# Side-chain choices in a minibinder against a peptidase S9 protein

The target is a peptidase S9 prolyl oligopeptidase catalytic domain-containing protein.

Target sequence: MKMDSAAWGEKVAKHSRVFKPAGPGPFPVALILHGCGGKTPFLEAYARVAVQAGWAAVVVDSLKPRGMSTLDAKLFVCTGVALHGLKRAADIFAMLTWLETQGWADANRVFLAGWSHGGWTIMDSYAVGRSAARGTTLVDADPAKLRARVKGTLLVYPYAGYGSLTSARGWDQGGPPVWSVLAGKDQVVGWKAPAKALDRLAADGLKVDRVFHADATHAFDDDRANDPRARYRPDLFQAVQGYFAGALGRCS

Starting binder sequence: MSILKLAMKYPGEYAEKYKKALAKLDDKGIEKFVKDTEKYFKKQGVVLTEKDKERLRKKLREFR

The predicted pose of the binder on its target:
């Protein structure tokens, strides 16, 4: 069923968590997109990094508005069967509309930060093109609004494998500066597919900055990762927080 | 169960095979899938409630 961006944005925002600096605003806004398993506590640390840099942050919940449990996510989202990046990109378009109604928010200065599946979502929101945008669950998804308002993006160990529109097409209408973190021992998404996608974006003229942590696993910044193969690295968690802060400073 | 494990271990790579397998499940196949899923998560310390299992049955019917 297709919905308009205002209605979907209200539903997504209801289940999302907002962090704001002191004062009335309006603040530039970081939209923080979780991995396939849903919102996790470590993302709130990144939200607080944004706040310390003078940005409001929204930790966007893509599962609860869809009635998806953690079990549903593990079986269907993490496997790549449901809620592909294109489908989830509706959340980005809807949140851009929702920010227009928030007095604390400068809806014209947005930063997108995504982990794993959240990174796939961000990337494919730029790969949808005009006709692909009409293929989302939103009747009024607007790729021009995305490009006009989003000033940068952070992609942390993003998925760019089978089914990625970005890997298949690139971003034919361009996109914002990209900061990306890749994990050399990434047991879930690998690093080569996202590196290839990033190389293509750079070859197409986009500003792409990247950091490669050769010994890091997927979810290296999540101390509560469910994957027994994951190795928590608090040092690299700190490094990515600093990287995020720097990227936000460049977009202020 | 083997296609489920592969799909979870290698996201995206086995998604098409997994989706096709889910779409073929009749009611008996759904019950087997639910039981296999329960066993899989129990090994990881996760206990599925009767409510969790009923949700899963409903979701699996949506794939047909």
């Amino acid at each position: 069923m297709k919905m308009d961006s205002a209605a979907w944005g209200e539903k997504v925002a209801k289940h999302s968590r907002v962090f704001k600096p002191a004062g009335p605003g309006p603040f530039p806004v970081a939209l923080i997109l979780h991995g396939c398993g849903g919102k996790t506590p470590f993302l709130e640390a990144y939200a607080r990094v944004a706040v310390q840099a003078g940005w409001a942050a929204v930790v966007v919940d893509s599962l609860k508005p869809r009635g998806m449990s953690t079990l549903d996510a593990k079986l269907f989202v993490c496997t790549g069967v449901a809620l592909h990046g294109l489908k989830r990109a509706a959340d980005i378009f809807a949140m851009l509309t929702w920010l227009e109604t928030q007095g604390w928010a400068d809806a014209n200065r947005v930063f997108l930060a995504g982990w794993s599946h959240g990174g796939w979502t961000i990337m494919d929101s730029y790969a949808v093109g005009r006709s692909a945008a009409r293929g989302t669950t939103l009747v009024d998804a607007d790729p021009a609004k995305l490009r006009a308002r989003v000033k940068g993006t952070l992609l942390v160990y993003p998925y760019a494998g089978y089914g990625s529109l970005t890997s298949a097409r690139g971003w034919d209408q361009g996109g914002p500066p990209v900061w990306s973190v890749l994990a050399g021992k990434d047991q879930v998404v690998g690093w080569k597919a996202p590196a290839k996608a990033l190389d293509r974006l750079a070859a197409d003229g986009l500003k792409v900055d990247r950091v490669f942590h050769a010994d890091a696993t997927h979810a290296f910044d999540d101390d509560r990762a469910n994957d027994p193969r994951a190795r928590y690295r608090p040092d690299l968690f700190q490094a990515v927080q600093g990287y995020f802060a720097g990227a936000l400073g460049r977009c202020s | 169960m083997s296609i489920l494990k592969l799909a979870m271990k290698y996201p995206g790579e086995y998604a098409e095979k997994y989706k096709k397998a889910l779409a073929k499940l009749d009611d008996k196949g759904i019950e087997k899938f639910v039981k296999d899923t329960e066993k899989y998560f129990k090994k990881q310390g996760v206990v599925l409630t009767e409510k969790d299992k009923e949700r899963l049955r409903k979701k699996l019917r949506e794939f047909r």

Every structure and every change in binding described here is a computed prediction, not a measurement.

## 1. p.Ala7Trp

With the starting binder as the template, what does p.Ala7Trp do in helix 1?

Result: Computed binding goes down sharply. Ala7 rests against target Thr79, whereas the mutant cannot be placed on the target with confidence. The indole ring may need more room than this spot offers.

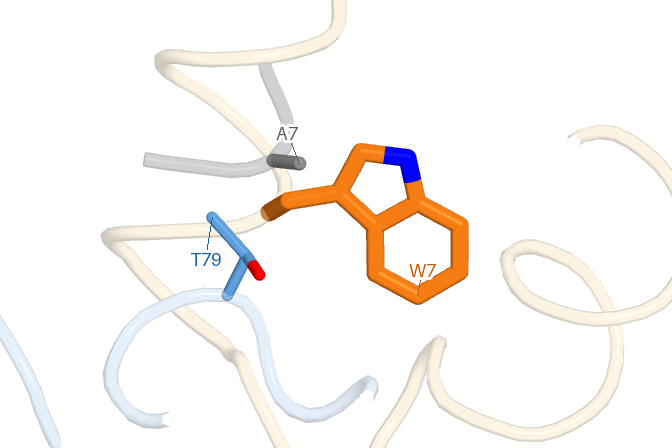
The p.Ala7Trp replacement beside target Thr79, with the old side chain gray, the new one orange and the target blue. Here and below, any dashes link polar atoms that lie close in one sampled model; the text counts only contacts that most of the models share.

## 2. p.Pro11Ala/p.Ala15Ile

How does p.Pro11Ala/p.Ala15Ile, spanning a loop and helix 2, compare?

Result: It is far inferior by the score. In the template, Pro11 meets target Val188 and Ala15 lies on target Gly80; the mutant has no reliable binding mode. A looser loop or crowding by the branched isoleucine could be responsible.

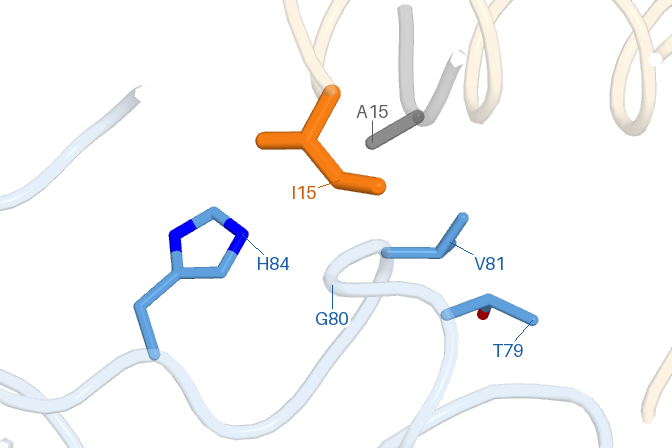
The p.Ala15Ile replacement, overlaid on the template's pose, near target Thr79, Gly80 and Val81.

## 3. p.Pro11Ala/p.Gly12Asn/p.Phe33Tyr

What about p.Pro11Ala/p.Gly12Asn/p.Phe33Tyr, which pairs that loop replacement with polar groups in helices 2 and 3?

Result: The set is predicted to weaken binding. Ala11 gives up proline's contact with target Val188. Asn12 keeps the backbone hydrogen bond to target Thr79 and adds bonds to target Gly80 and Tyr159, while binder Tyr33 and Met8 settle against target Leu75. These gains evidently do not ensure a better design, and the cost cannot be traced to one replacement.

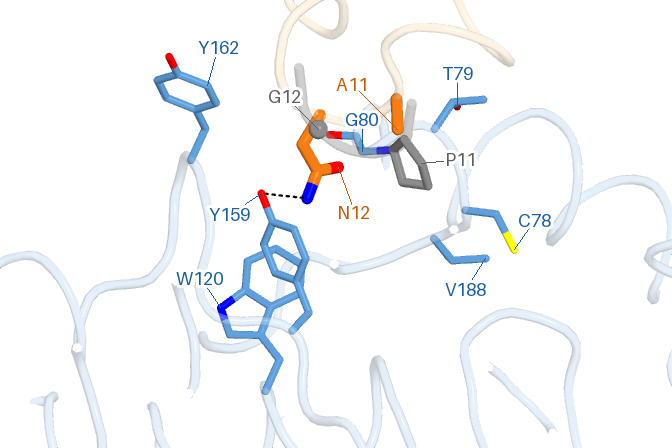
The p.Pro11Ala/p.Gly12Asn replacements among target Thr79, Gly80, Tyr159 and Val188.

## 4. p.Phe41Tyr/p.Lys59Leu

What follows when p.Phe41Tyr/p.Lys59Leu adds a hydroxyl to helix 3 and removes a charge from helix 4?

Result: The pair is predicted to destabilize the complex greatly. Phe41 spans target Leu71, Lys74 and Leu75, but Tyr41 retains only Leu71. Leu59 gains packing against target Asp72 and Phe76, and binder Tyr10 reaches target Val188 and Val189. However, binder Ala7, Gly12 and Ala15 lose their hold on target Thr79 and Gly80, suggesting an unfavorable shift of the binder.

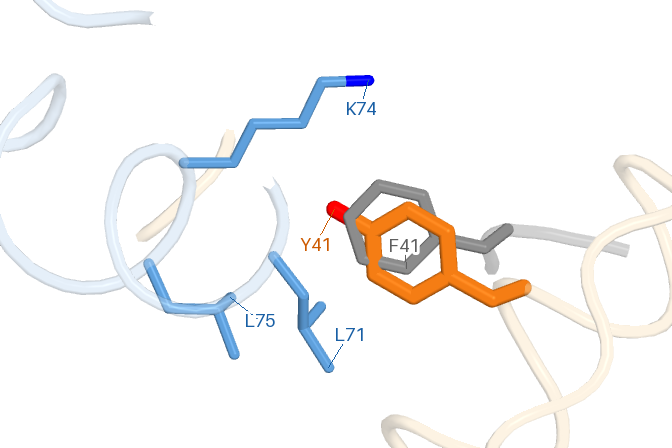
The p.Phe41Tyr replacement with target Leu71, Lys74 and Leu75.

## 5. p.Phe63Gly

What happens if p.Phe63Gly removes a side chain near the end of helix 4?

Result: Computed binding goes down steeply. Phe63 covers target Phe76 and Val81, and without it no dependable complex emerges. Glycine offers no such hydrophobic cover and may also fray the helix.

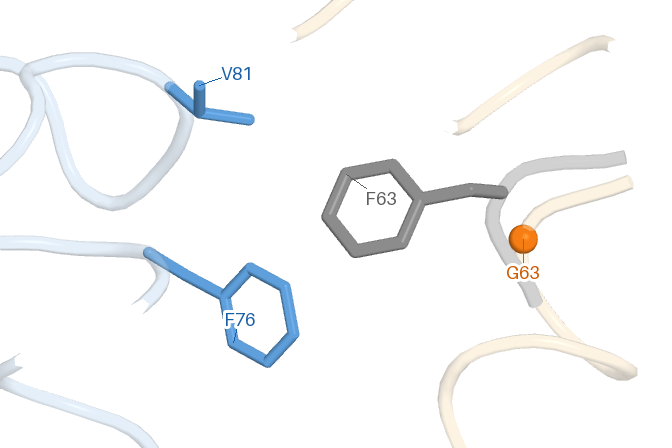
The p.Phe63Gly replacement, superimposed on the template's pose, with target Phe76 and Val81.

## 6. p.Met8Glu/p.Lys19Tyr/p.Phe41Leu

How does p.Met8Glu/p.Lys19Tyr/p.Phe41Leu, spread over helices 1 to 3, fare?

Result: The mutant is far inferior by the score, and its placement is uncertain. In the template, Met8 grazes target Lys74, Leu75 and Thr79, Lys19 leans on target Val81, and Phe41 covers the target helix around Leu71. Charge near nonpolar surface, added bulk at 19 or the lost ring at 41 might each contribute.

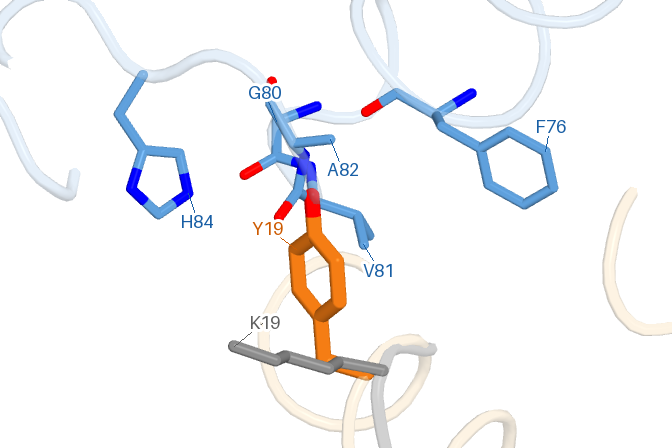
The p.Lys19Tyr replacement, overlaid on the template's pose, near target Phe76, Val81 and His84.

## 7. p.Leu22Phe

What does an aromatic ring do in helix 2, as in p.Leu22Phe?

Result: It is predicted to weaken binding greatly. Leu22 sits against target Phe76, but the mutant finds no convincing position. Both side chains are hydrophobic, so size or shape is the likelier problem.

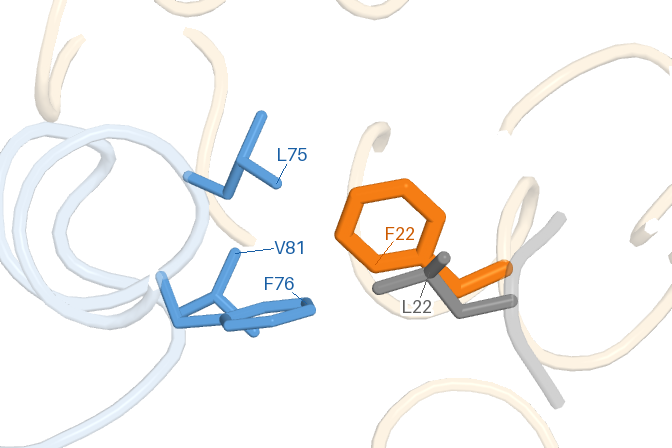
The p.Leu22Phe replacement beside target Leu75, Phe76 and Val81.

## 8. p.Leu22Ile

And p.Leu22Ile, which exchanges leucine for its isomer?

Result: Computed binding goes down. Ile22 still touches target Phe76, so the contacts do not explain the decline. Branching nearer the backbone may suit this helical site less well.

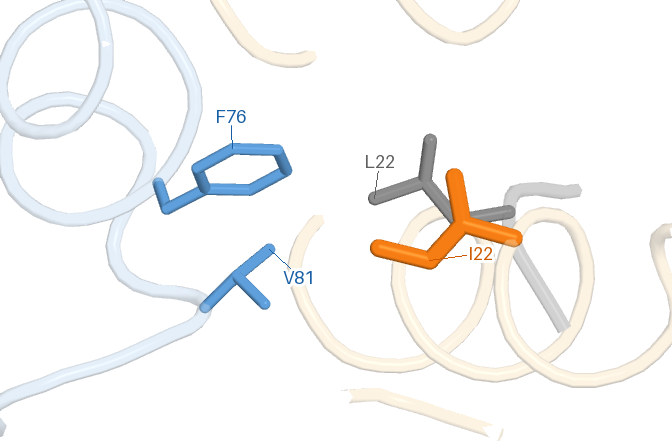
The p.Leu22Ile replacement with target Phe76 and Val81.

## 9. p.Leu22Met

Where does the unbranched p.Leu22Met stand?

Result: It is predicted to destabilize the complex severely. With no trustworthy arrangement for the mutant, the fate of the contact with target Phe76 is unknown. Flexible methionine may hold this position less precisely than leucine.

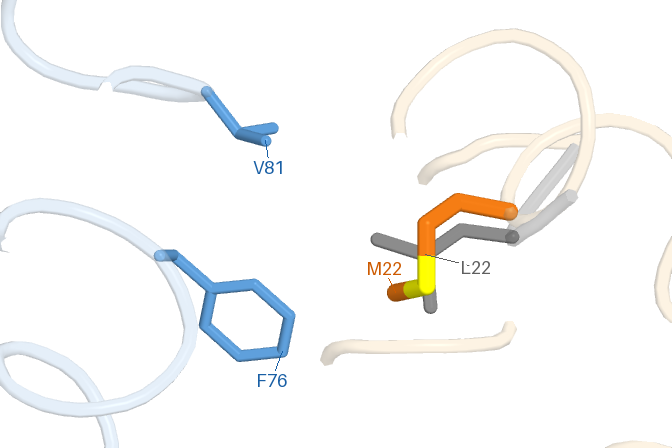
The p.Leu22Met replacement, set on the template's pose, beside target Phe76 and Val81.

## 10. p.Leu22Met/p.Thr37Ile/p.Arg55Tyr

What if helices 3 and 4 change too, in p.Leu22Met/p.Thr37Ile/p.Arg55Tyr?

Result: This mutant is inferior to the template by the score. Met22 here reaches target Phe76 and Val81, so methionine can fit, and Ile37 keeps threonine's contact with target Leu75. Tyr55 trades arginine's salt bridge with target Asp72 and hydrogen bond to target Gly67 for packing and a hydrogen bond with Asp72. Binder Leu48 leaves target Leu71, and binder Leu56 and Leu60 leave target Phe76, losses that may outweigh the gains.

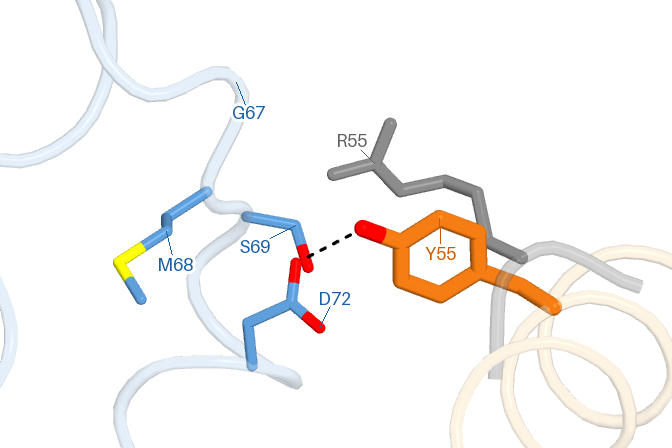
The p.Arg55Tyr replacement near target Gly67 and Asp72.

## 11. p.Arg55Phe/p.Phe63Leu

How does the design respond to p.Arg55Phe/p.Phe63Leu, both in helix 4?

Result: Computed binding goes down heavily, and the binding mode is unresolved. Phe55 cannot make arginine's polar bonds to target Gly67 and Asp72, while Leu63 offers less surface to target Phe76 and Val81. Either could matter.

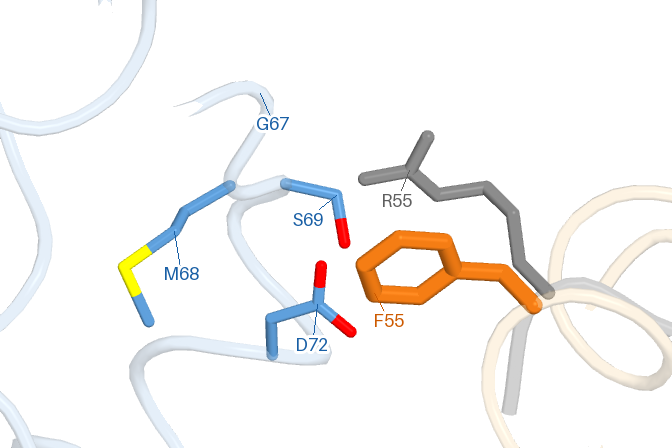
The p.Arg55Phe replacement, overlaid on the template's pose, near target Gly67 and Asp72.

## 12. p.Leu22Val/p.Leu48Phe

What comes of p.Leu22Val/p.Leu48Phe, shrinking a helix 2 side chain and enlarging one in a loop?

Result: The pair is predicted to weaken binding substantially. Leu22 and Leu48 normally meet target Phe76 and Leu71, respectively; the mutant cannot be positioned reliably. Keeping both sites hydrophobic is apparently not enough.

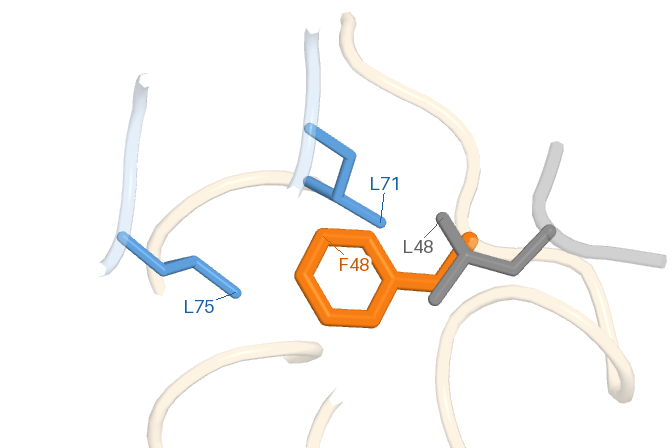
The p.Leu48Phe replacement with target Leu71 and Leu75.

## 13. p.Glu13Tyr/p.Tyr18Thr/p.Asp52Asn

What is the effect of p.Glu13Tyr/p.Tyr18Thr/p.Asp52Asn in helices 2 and 4?

Result: The mutant is far inferior by the score and yields no credible complex. In the template, Glu13 lies against target Tyr162 and Asp52 only brushes target Leu71. Tyr18 hydrogen-bonds to the backbone of target Leu75 while covering Thr79 and Val81. Threonine probably lacks that reach, though its effect is not isolated.

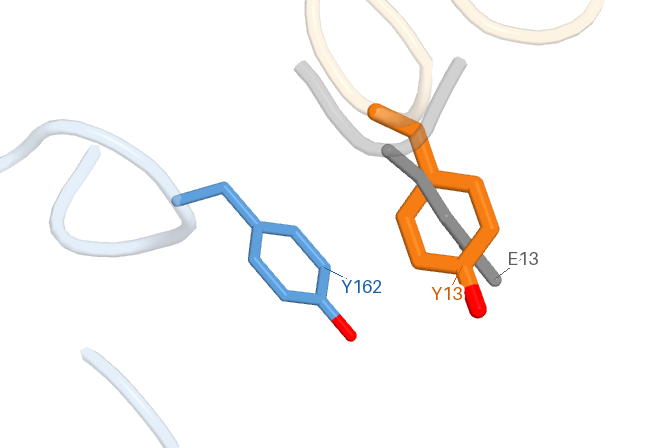
The p.Glu13Tyr replacement, superimposed on the template's pose, beside target Tyr162.

## 14. p.Gly12Lys

What does p.Gly12Lys do at the start of helix 2?

Result: It is predicted to destabilize the complex strongly. Gly12 shares a backbone hydrogen bond with target Thr79, while the mutant's contacts cannot be assigned with confidence. Lysine may bring a charge into surroundings that compensate for it poorly.

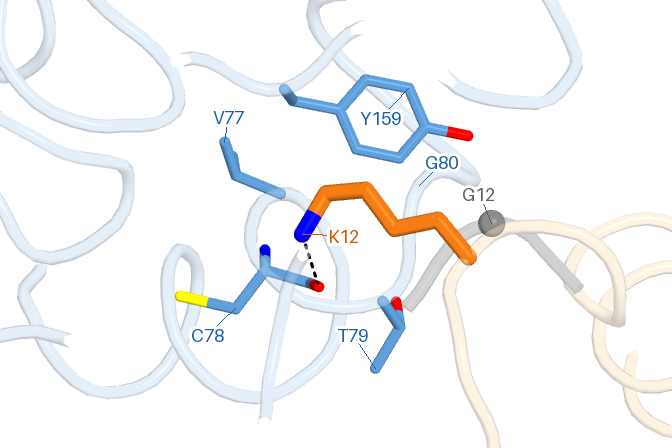
The p.Gly12Lys replacement among target Cys78, Thr79 and Tyr159.

## 15. p.Arg55His

What does p.Arg55His do in helix 4?

Result: Computed binding goes up, and this mutant becomes the template. Arginine's salt bridge to target Asp72 and hydrogen bond to the backbone of target Gly67 disappear; His55 instead lies against Asp72 and hydrogen-bonds to it. A compact polar ring may engage the carboxylate with less loss of freedom. Tyr55 makes similar contacts in mutant 10, but other replacements obscure its effect.

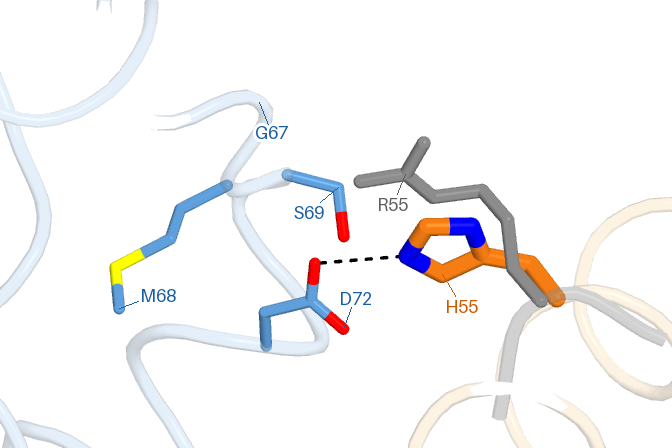
The p.Arg55His replacement near target Gly67 and Asp72.

## 16. p.Met8Tyr/p.Ala15Tyr

With His55 in place, how does p.Met8Tyr/p.Ala15Tyr fare in helices 1 and 2?

Result: It is predicted to weaken binding greatly, leaving no well-defined complex. In this template, Met8 touches target Lys74 and Ala15 sits on target Gly80. As in mutant 2, crowding at position 15 is plausible, but neither mutant tests it alone.

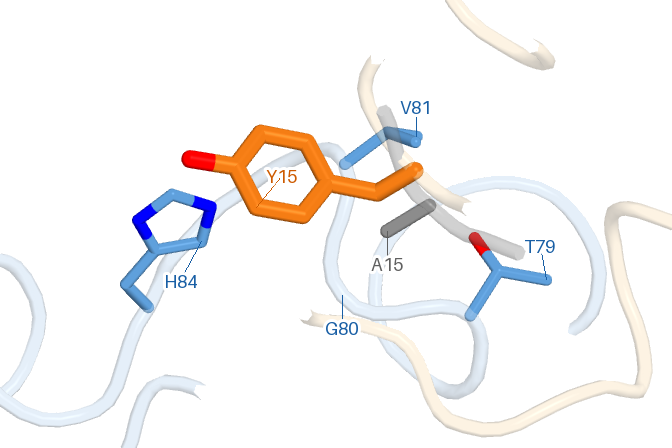
The p.Ala15Tyr replacement with target Thr79, Gly80, Val81 and His84.

## 17. p.Gly12Met/p.Lys19His

What happens with p.Gly12Met/p.Lys19His, both along helix 2?

Result: The pair is predicted to stabilize the complex and joins His55 in the template. Met12 gives up the backbone bond to target Thr79 but nestles against target Tyr159, Gly161 and Val189. His19 keeps lysine's contact with target Val81 and adds packing and a hydrogen bond with target Tyr162.

Elsewhere, binder Lys9 bonds through its backbone to target Arg229, binder Lys59 meets target Phe76, and binder Glu16 takes over from Glu13 against Tyr162. Neither replacement earns sole credit, but a long side chain evidently fits at 12, pointing to charge as lysine's difficulty there.

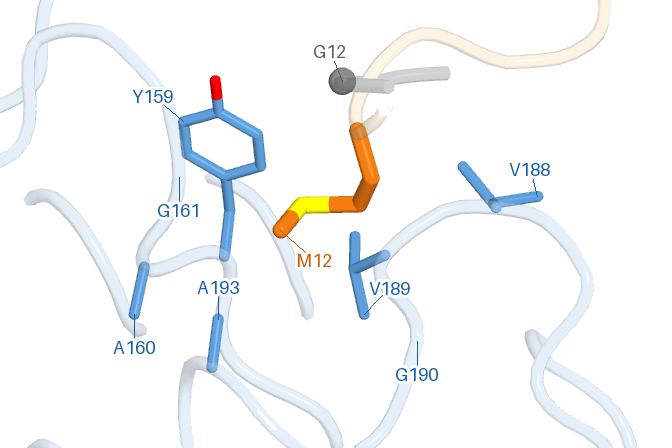
The p.Gly12Met replacement, with the earlier binder overlaid on the mutant's pose, near target Tyr159, Gly161 and Val189.

## 18. p.Pro11Gln/p.Glu13Gln/p.Glu16Lys

How does p.Pro11Gln/p.Glu13Gln/p.Glu16Lys, altering the loop and the charge of helix 2, compare?

Result: It is superior by the score, and all its replacements are kept. Gln11 preserves proline's contact with target Val188, drops the one with Thr79 and hydrogen-bonds to target Arg229. Where Glu13 has no steady partner, Gln13 bonds to the backbone of target Gln187 and rests on Val188 and Val189. Lys16, like glutamate, lies against target Tyr162.

Binder Met12 now reaches target Cys36, Thr79 and His117, although binder Ala7, Met8 and Phe41 lose contact with target Thr79, Lys74 and Leu75, respectively. The new amide hydrogen bonds and the reseated methionine may together explain the gain.

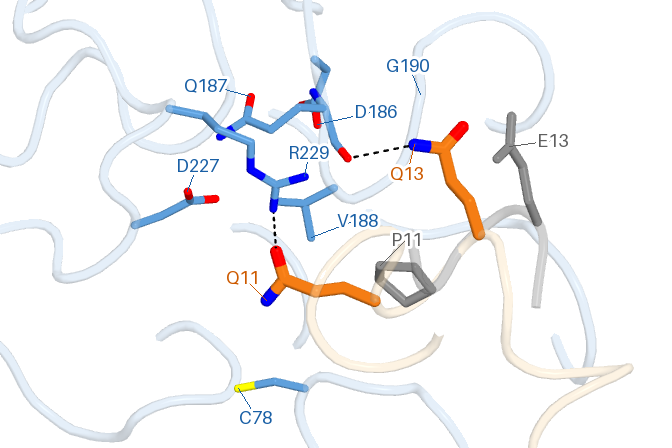
The p.Pro11Gln/p.Glu13Gln replacements near target Gln187, Val188 and Arg229.

## What this target wants from a binder

The best design carries p.Pro11Gln/p.Gly12Met/p.Glu13Gln/p.Glu16Lys/p.Lys19His/p.Arg55His. It is far superior to the start by the score, and its interface is predicted with confidence.

Final sequence: MSILKLAMKYQMQYAKKYHKALAKLDDKGIEKFVKDTEKYFKKQGVVLTEKDKEHLRKKLREFR

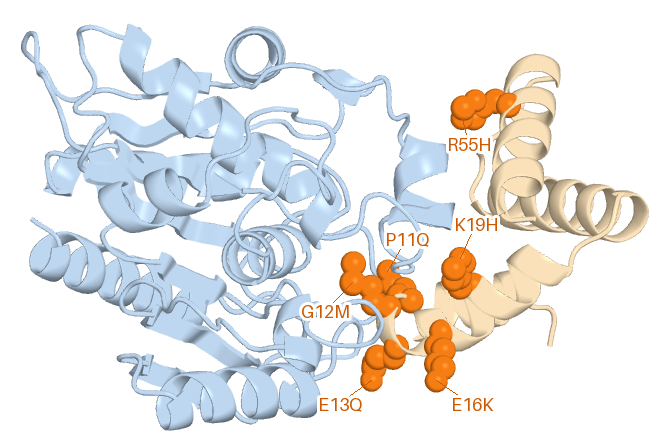
The whole final complex, with the target pale blue, the binder pale orange and side chains that differ from the start as orange spheres.

The predictions favor closely fitted hydrophobic cover for target Leu71, Leu75, Phe76 and Val81, supplied chiefly by binder Tyr18, Leu22, Phe41, Leu56, Leu60 and Phe63. Single replacements support leucine at 22 and a substantial side chain at 63. At 55, histidine is preferred to arginine as a partner for target Asp72.

Toward the target's loops, they favor uncharged methionine at 12 against target Tyr159, glutamines at 11 and 13 bonding to target Arg229 and Gln187, and Lys16 and His19 beside target Tyr162. These choices are supported in combination rather than individually.

They disfavor tryptophan at 7, lysine at 12, glycine at 63 and every tested alternative to Leu22. More tentatively, because other replacements accompany those changes, they favor keeping Ala15 small and leaving Tyr18 and Phe41 intact.